Mutating a nanobody against ACR from Methanosarcinaceae

A lone histidine sits on a beta strand in this site on ACR, a protein from Methanosarcinaceae, among aromatic, aliphatic and a few charged side chains. The binder is a nanobody, and each variant is compared with the baseline, meaning the best design so far. All structures and effects here are a model's predictions, plausible but untested by experiment.

Target sequence: MILKANGECIASDVEFAESYFQQIKGLMFRKQLPMESALIFVMDKAKTISIHMLFVNFPIDVLFLDENKNILKISTLRPWTGFAWSRDTRYIIEMNAGMASKSSLKAGEKLSFRSGTD

Starting nanobody: EVQLVESGGGVVQPGGSLRLSCAASGFTFESDLVYWYRQAAGIERELIASIFVFDLIGYADSVKGRFTISRDNSENTMYLQMNSLRAEDTGLYYCVKAKFPFFPHMSMEEFVHWGQGTLVTVSS

Predicted starting complex, target first:
């Protein structure tokens, strides 16, 4: 699960895309995300990452996180035509559009989650 | 060998227009994911437009409604039509190709080919 610093749960069902094949697949060709679920992408190091929404048929909220799991940037991306990027990105969290505002997330907040390899 | 050559940059007054071109060799624009980036002095590069298969097109909010990306598959050339130019549009404009066009997450440092850039200056 993903938690705010105050212990509030943002997403209870977390999937990690750590392998090359999982990162290619991402959200492409899915019909939707389950409610309260999130997909986490783990980079091998902090880097500048751009995201496109090709073959993604639903809007999403994207969180870009640094090495310390602080939110660098929050974007809501439209199906197919969405773009986003961020510097110094170690983690990317993808959720249904509206999930970030539901939890009142903002840049600078620190999140907690346990990767499957921790 | 992938090569990207930009052209069409120049000096233009505010409110004016320019059309940038990117000629490619070693791949075809029809089957690939390509971007336009720009960089003003002292600022990090900004992704401004992309085009992919089936004319899947995206724009940064900073250029929506003013810039139009297109391609001519018979000439293997990508274009950026820039209208209503502003001083903040001044910068070096790059044509960029994804190395792995079906990856939804692209490292700007590792998985792209860059052109040399063409300079656009918007001044009165």
């Amino acid at each position: 699960m993903i938690l705010k610093a105050n212990g509030e749960c943002i997403a209870s069902d977390v999937e990690f895309a750590e392998s090359y094949f999982q990162q290619i697949k991402g959200l492409m060709f899915r019909k939707q995300l389950p409610m309260e679920s999130a997909l986490i992408f783990v980079m091998d190091k902090a880097k500048t990452i751009s995201i496109h929404m090709l073959f993604v048929n639903f809007p999403i909220d994207v969180l870009f996180l640094d090495e310390n799991k602080n939110i660098l940037k929050i974007s809501t991306l439209r199906p197919w035509t969405g773009f986003a990027w961020s510097r110094d990105t170690r983690y990317i969290i993808e959720m249904n559009a509206g999930m970030a505002s539901k939890s009142s997330l903002k840049a600078g907040e620190k999140l907690s989650f346990r990767s499957g390899t921790d | 060998e992938v090569q990207l050559v930009e052209s069409g940059g120049g000096v233009v007054q505010p409110g004016g227009s320019l059309r940038l071109s990117c000629a490619a060799s070693g791949f075809t624009f029809e089957s690939d994911l390509v971007y336009w980036y720009r960089q003003a002095a002292g600022i990090e590069r900004e992704l401004i437009a992309s085009i992919f298969v089936f004319d899947l097109i995206g724009y940064a909010d900073s250029v929506k409604g003013r810039f139009t990306i297109s391609r001519d598959n018979s000439e293997n050339t990508m274009y950026l039509q820039m209208n209503s130019l502003r001083a903040e549009d001044t910068g070096l404009y790059y044509c960029v190709k994804a190395k792995f066009p079906f990856f939804p997450h692209m490292s700007m440092e590792e998985f792209v080919h860059w052109g040399q850039g063409t300079l656009v200056t918007v001044s009165s």

Numbering runs sequentially along each chain, without an antibody scheme, and mutations are always in the binder.

The first variant combines Phe52Ser in CDR2 with Met106Ile and Glu109Asp in CDR3. The starting nanobody cannot be placed reliably on ACR, so its residues have no assignable partners. The predicted effect is negative. Placement stays uncertain, and no single mutation can be blamed.

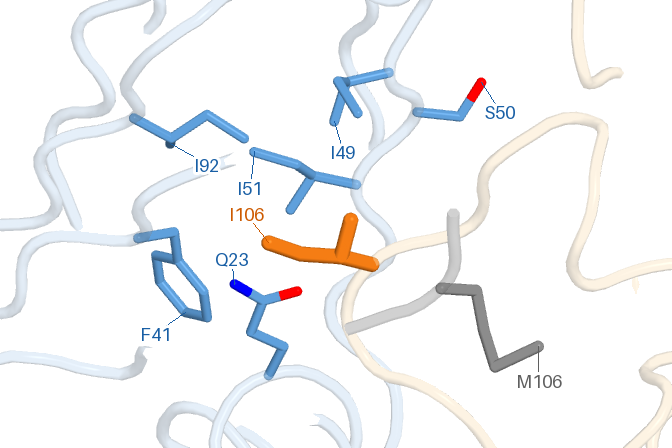
Met106Ile near target Ile49, Ser50 and Ile51, with the old binder overlaid on the new pose, the old side chain gray, the new one orange and target residues blue. Dashes in these pictures mark polar contacts in a single prediction; the discussion ignores those that don't recur across predictions.

Next, His105Thr changes a CDR3 residue of the starting design, again with unknown partners. The modelled interaction gets weaker, and there is no trustworthy geometry to explain why.

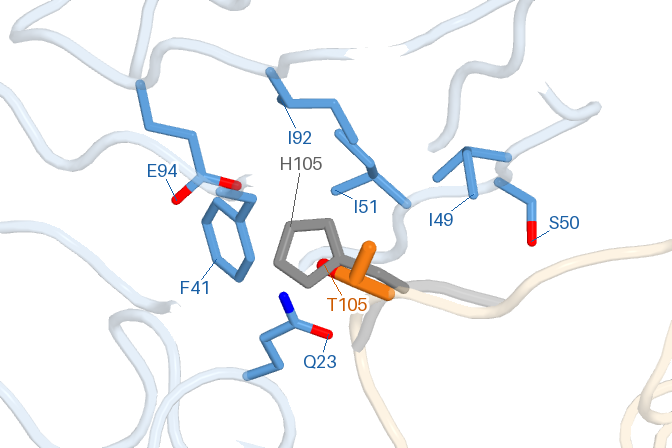
His105Thr with target Phe41, Ile51, Ile92 and Glu94.

Glu109His and Glu110Asp remove one CDR3 acid and shorten its neighbor. Predicted binding is about the same. The binding mode remains unresolved, and the pair is not kept.

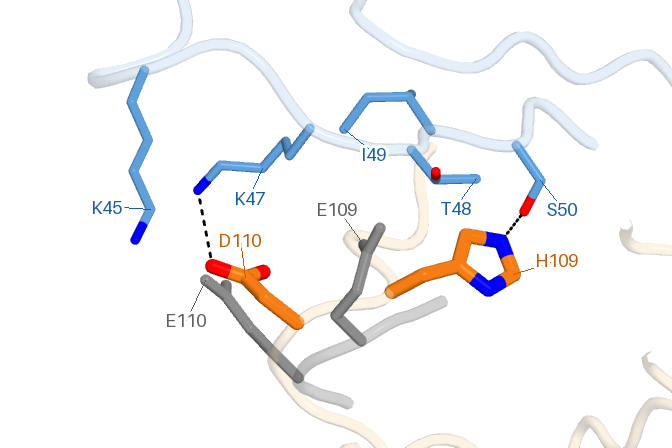
Glu109His and Glu110Asp with target Lys45, Lys47 and Thr48.

Met106Trp replaces a flexible side chain with a bulky aromatic one. This is predicted to diminish binding. Size could be the trouble, but the structure is too uncertain to tell.

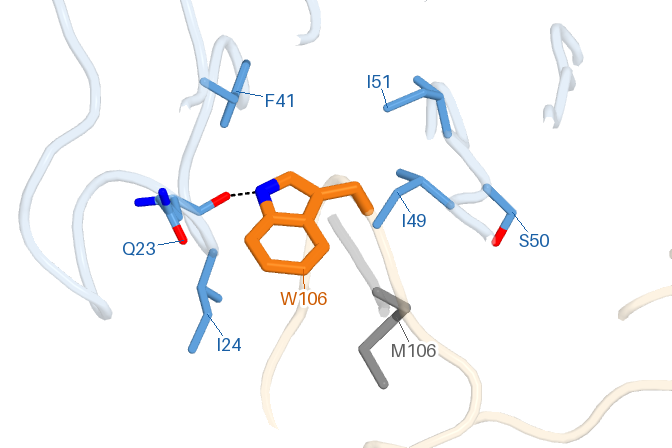
Met106Trp near target Ile24, Phe41 and Ser50, with the old binder overlaid on the new pose.

Met106Pro and Met108Ser replace both CDR3 methionines. The predicted effect is negative, again without a dependable placement. Proline restricts the backbone and removes its amide hydrogen, though its effect cannot be separated from the serine's.

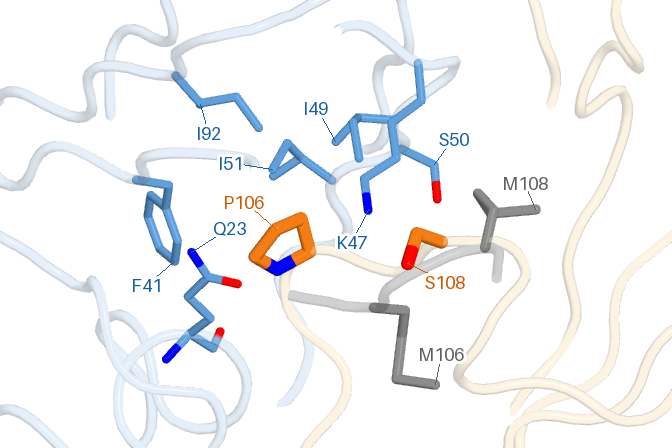
Met106Pro and Met108Ser near target Lys47, Ile49 and Ser50, with the old binder overlaid on the new pose.

Gly58Ala in CDR2 comes with Glu110Ala in CDR3, adding a methyl group and deleting a charge. The modelled interaction weakens, with no reliable contacts to interpret. The starting design is still the baseline.

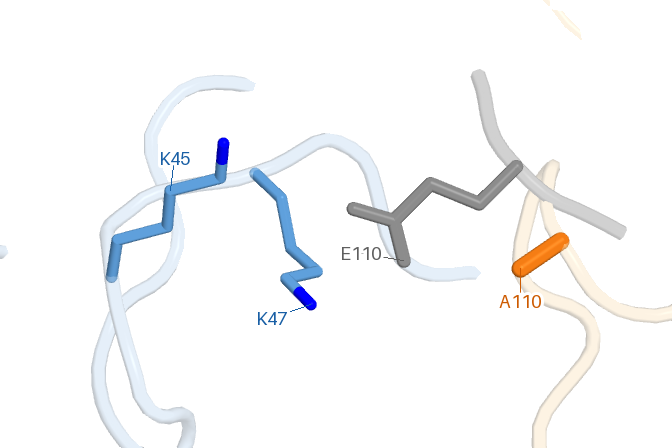
Glu110Ala with target Lys45 and Lys47.

Met106Ile now appears alone. It is predicted to boost binding and becomes the baseline. The nanobody takes up a credible position, with Ile106 hydrogen bonding, backbone to backbone, to target Ser50. Beta-branched residues favor extended conformations, so isoleucine may help CDR3 lie along the target strand in a way methionine, tryptophan and proline do not. The first variant's loss therefore seems to involve its accompanying mutations.

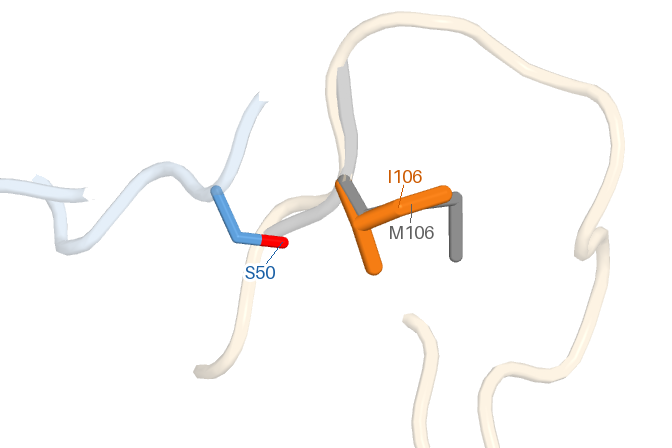
Met106Ile with target Ser50.

On this baseline, Glu109Gln and Glu110Trp remove both neighboring acids. Binder Glu109 lies against target Lys47 and hydrogen bonds to target Thr48, while binder Glu110 forms a salt bridge with that lysine, despite sitting near target Asp44. The modelled interaction gets much weaker, and the defined binding mode disappears. Lost charge pairing is a plausible cause, since the earlier variant retaining an acid at 110 is tolerated, but tryptophan's bulk could also contribute.

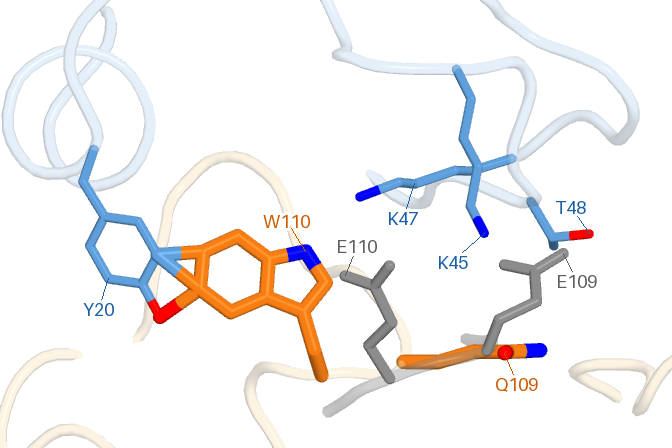
Glu109Gln and Glu110Trp with target Tyr20, Lys45, Lys47 and Thr48.

Leu56Met and Pro104Arg change separate loops. The CDR2 leucine touches target Trp80 and Thr81, and the CDR3 proline touches target Ile24 and Met28 while pairing with the backbone of His52, the site's histidine. The predicted effect is positive, and both mutations carry forward.

Binder Met56 rests against target Leu54, Thr81 and Phe83. Binder Arg104 keeps the backbone pairing, adds hydrogen bonding to the histidine's backbone, lies along target Met28 and Val56, and forms a salt bridge with target Glu94. Arginine plausibly suits this spot because its long stem crosses nonpolar surface to reach an acid, although the methionine may share the credit.

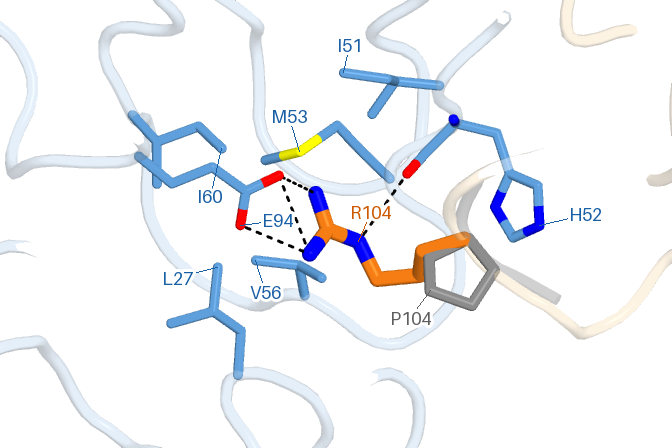
Pro104Arg with target His52, Val56 and Glu94.

Met56Ser shortens the side chain that now spans target Leu54, Thr81 and Phe83. This is predicted to diminish binding, so methionine stays. Serine only grazes the threonine, and contacts from binder Phe54, Met108 and Glu109 also drop away. The patch appears to need nonpolar reach.

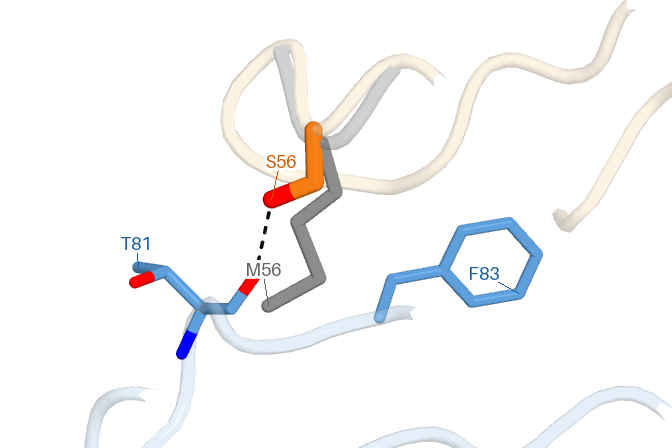
Met56Ser near target Thr81 and Phe83, with the old binder overlaid on the new pose.

Met108Asn alters a residue that touches target Thr48 and pairs with its backbone. The modelled interaction gets weaker. Asparagine preserves these interactions, so the contacts do not explain the loss.

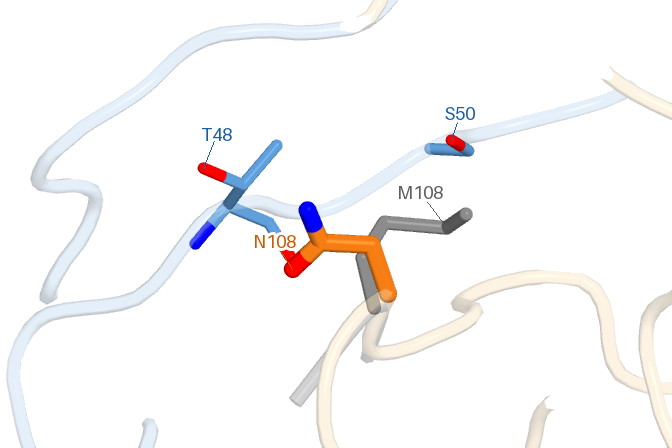
Met108Asn with target Thr48 and Ser50.

Phe103Val removes a CDR3 ring that leans on the target's helical Tyr20 and Ile24, at a position whose backbone hydrogen bonds to target His52. The predicted effect is negative. Valine keeps the hydrogen bond and the isoleucine contact but misses the tyrosine, and binder Leu33 and Met56 lose touch with target Phe83. The smaller side chain may let the whole nanobody shift.

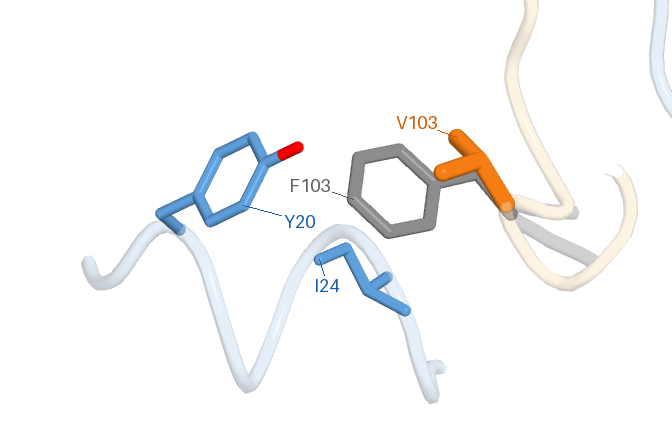
Phe103Val with target Tyr20 and Ile24.

Phe54Leu, His105Ile and Ser107Asp arrive together. Beforehand, the CDR2 phenylalanine touches target Leu54, the binder histidine sits against target Phe41, Ile51 and Ile92 while hydrogen bonding to target Glu94, and the serine just brushes target residues 47 to 49. The modelled interaction gets stronger, making this the baseline.

Binder Leu54 now meets target Thr81. Binder Ile105 gives up the hydrogen bond but extends its packing to target Met43 and Ile49, and binder Asp107 forms a salt bridge with target Lys47. A better hydrophobic fit and charge pairing are both reasonable explanations, though neither is isolated. The earlier loss with threonine at 105 suggests that beta branching alone is insufficient there.

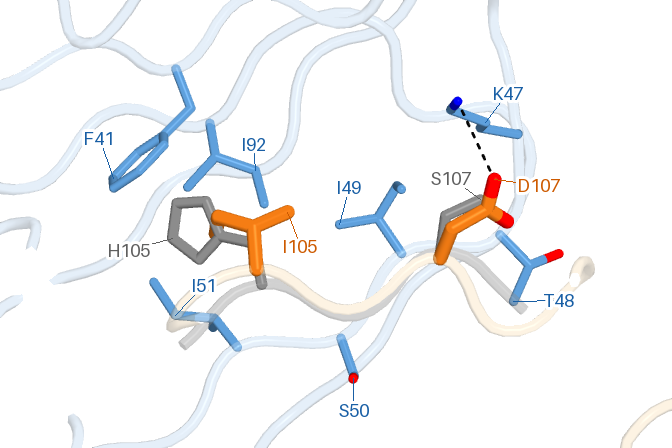
His105Ile and Ser107Asp with target Phe41, Lys47, Ile49 and Ile51.

Ser50Leu replaces a CDR2 serine that hydrogen bonds to target Trp85. It is predicted to boost binding and is kept. Leucine nestles against both Phe83 and Trp85 of the target, suggesting that covering these rings is worth more than the polar contact. Elsewhere, the backbone of binder Pro101 gains a hydrogen bond to target His52. Binder Phe103 leaves target Tyr20, so that particular contact seems dispensable.

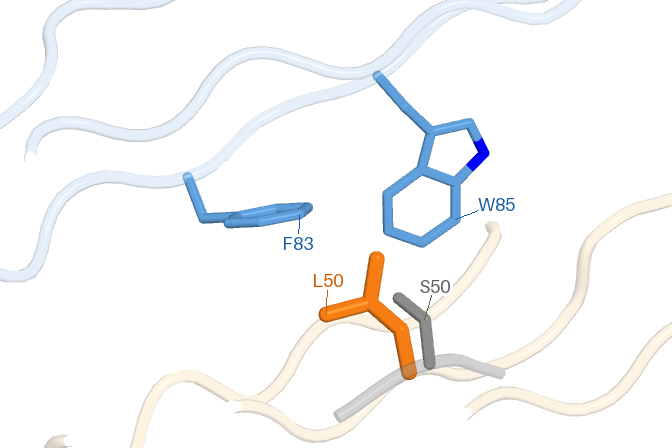
Ser50Leu with target Phe83 and Trp85.

Gly58Ala returns by itself, at a glycine that scarcely reaches target Trp85. The predicted effect is roughly neutral, and glycine stays. Alanine does sit against the ring, but an added contact need not bring a benefit.

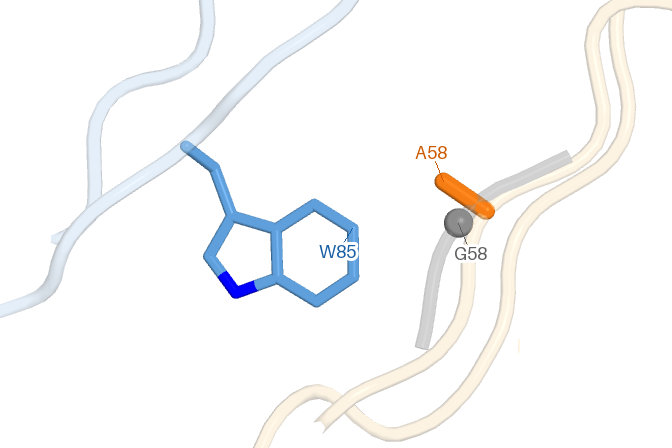
Gly58Ala with target Trp85.

Met108Leu changes a methionine that by now lies along target Thr48, Ile49 and Ser50. The modelled interaction weakens, leaving the baseline unchanged. Leucine retains the backbone pairing with the threonine but loses the isoleucine. Since asparagine also does worse, methionine's long, unbranched chain may fit this strand better than either.

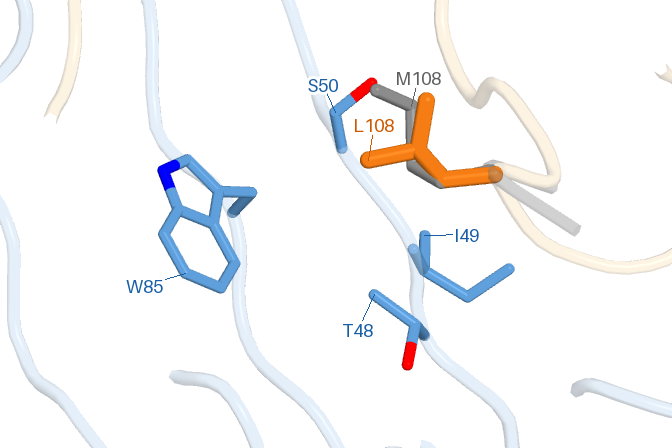
Met108Leu with target Thr48, Ile49, Ser50 and Trp85.

The best design overall carries Ser50Leu, Phe54Leu, Leu56Met, Pro104Arg, His105Ile, Met106Ile and Ser107Asp. Its modelled interaction is far stronger than the starting design's, although confidence in the interface is only moderate.

Final nanobody: EVQLVESGGGVVQPGGSLRLSCAASGFTFESDLVYWYRQAAGIERELIALIFVLDMIGYADSVKGRFTISRDNSENTMYLQMNSLRAEDTGLYYCVKAKFPFFRIIDMEEFVHWGQGTLVTVSS

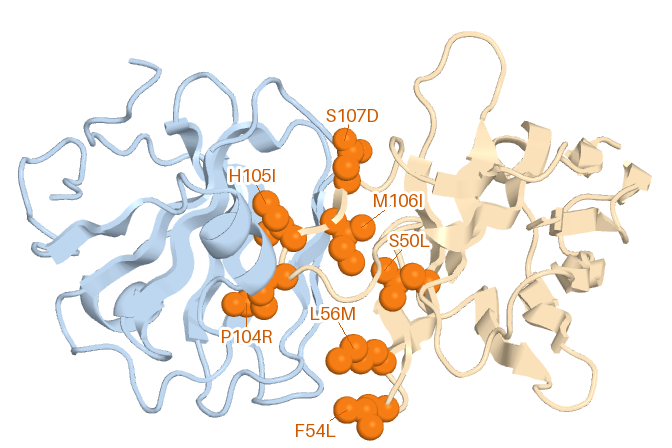
The final complex, with the target pale blue, the binder pale orange and side chains that differ from the start as orange spheres.

The predictions favor a CDR3 that runs along the target strand, with binder positions 104, 106 and 108 pairing with the backbones of target His52, Ser50 and Thr48. Single mutations support phenylalanine at binder 103, isoleucine at 106 and methionine at 108. Evidence from combined mutations points to arginine at 104 for target Glu94, isoleucine at 105 for the hydrophobic patch around target Phe41, and acids at 107 and 110 for target Lys47 and Lys45.

In CDR2, they favor nonpolar side chains with enough reach: leucine at 50 over target Phe83 and Trp85, and methionine at 56 across target Leu54, Thr81 and Phe83. They argue against serine at either of those binder positions, shrinking 103 to valine, placing tryptophan at 106, swapping 108 for leucine or asparagine, and trading the acids at 109 and 110 for glutamine and tryptophan.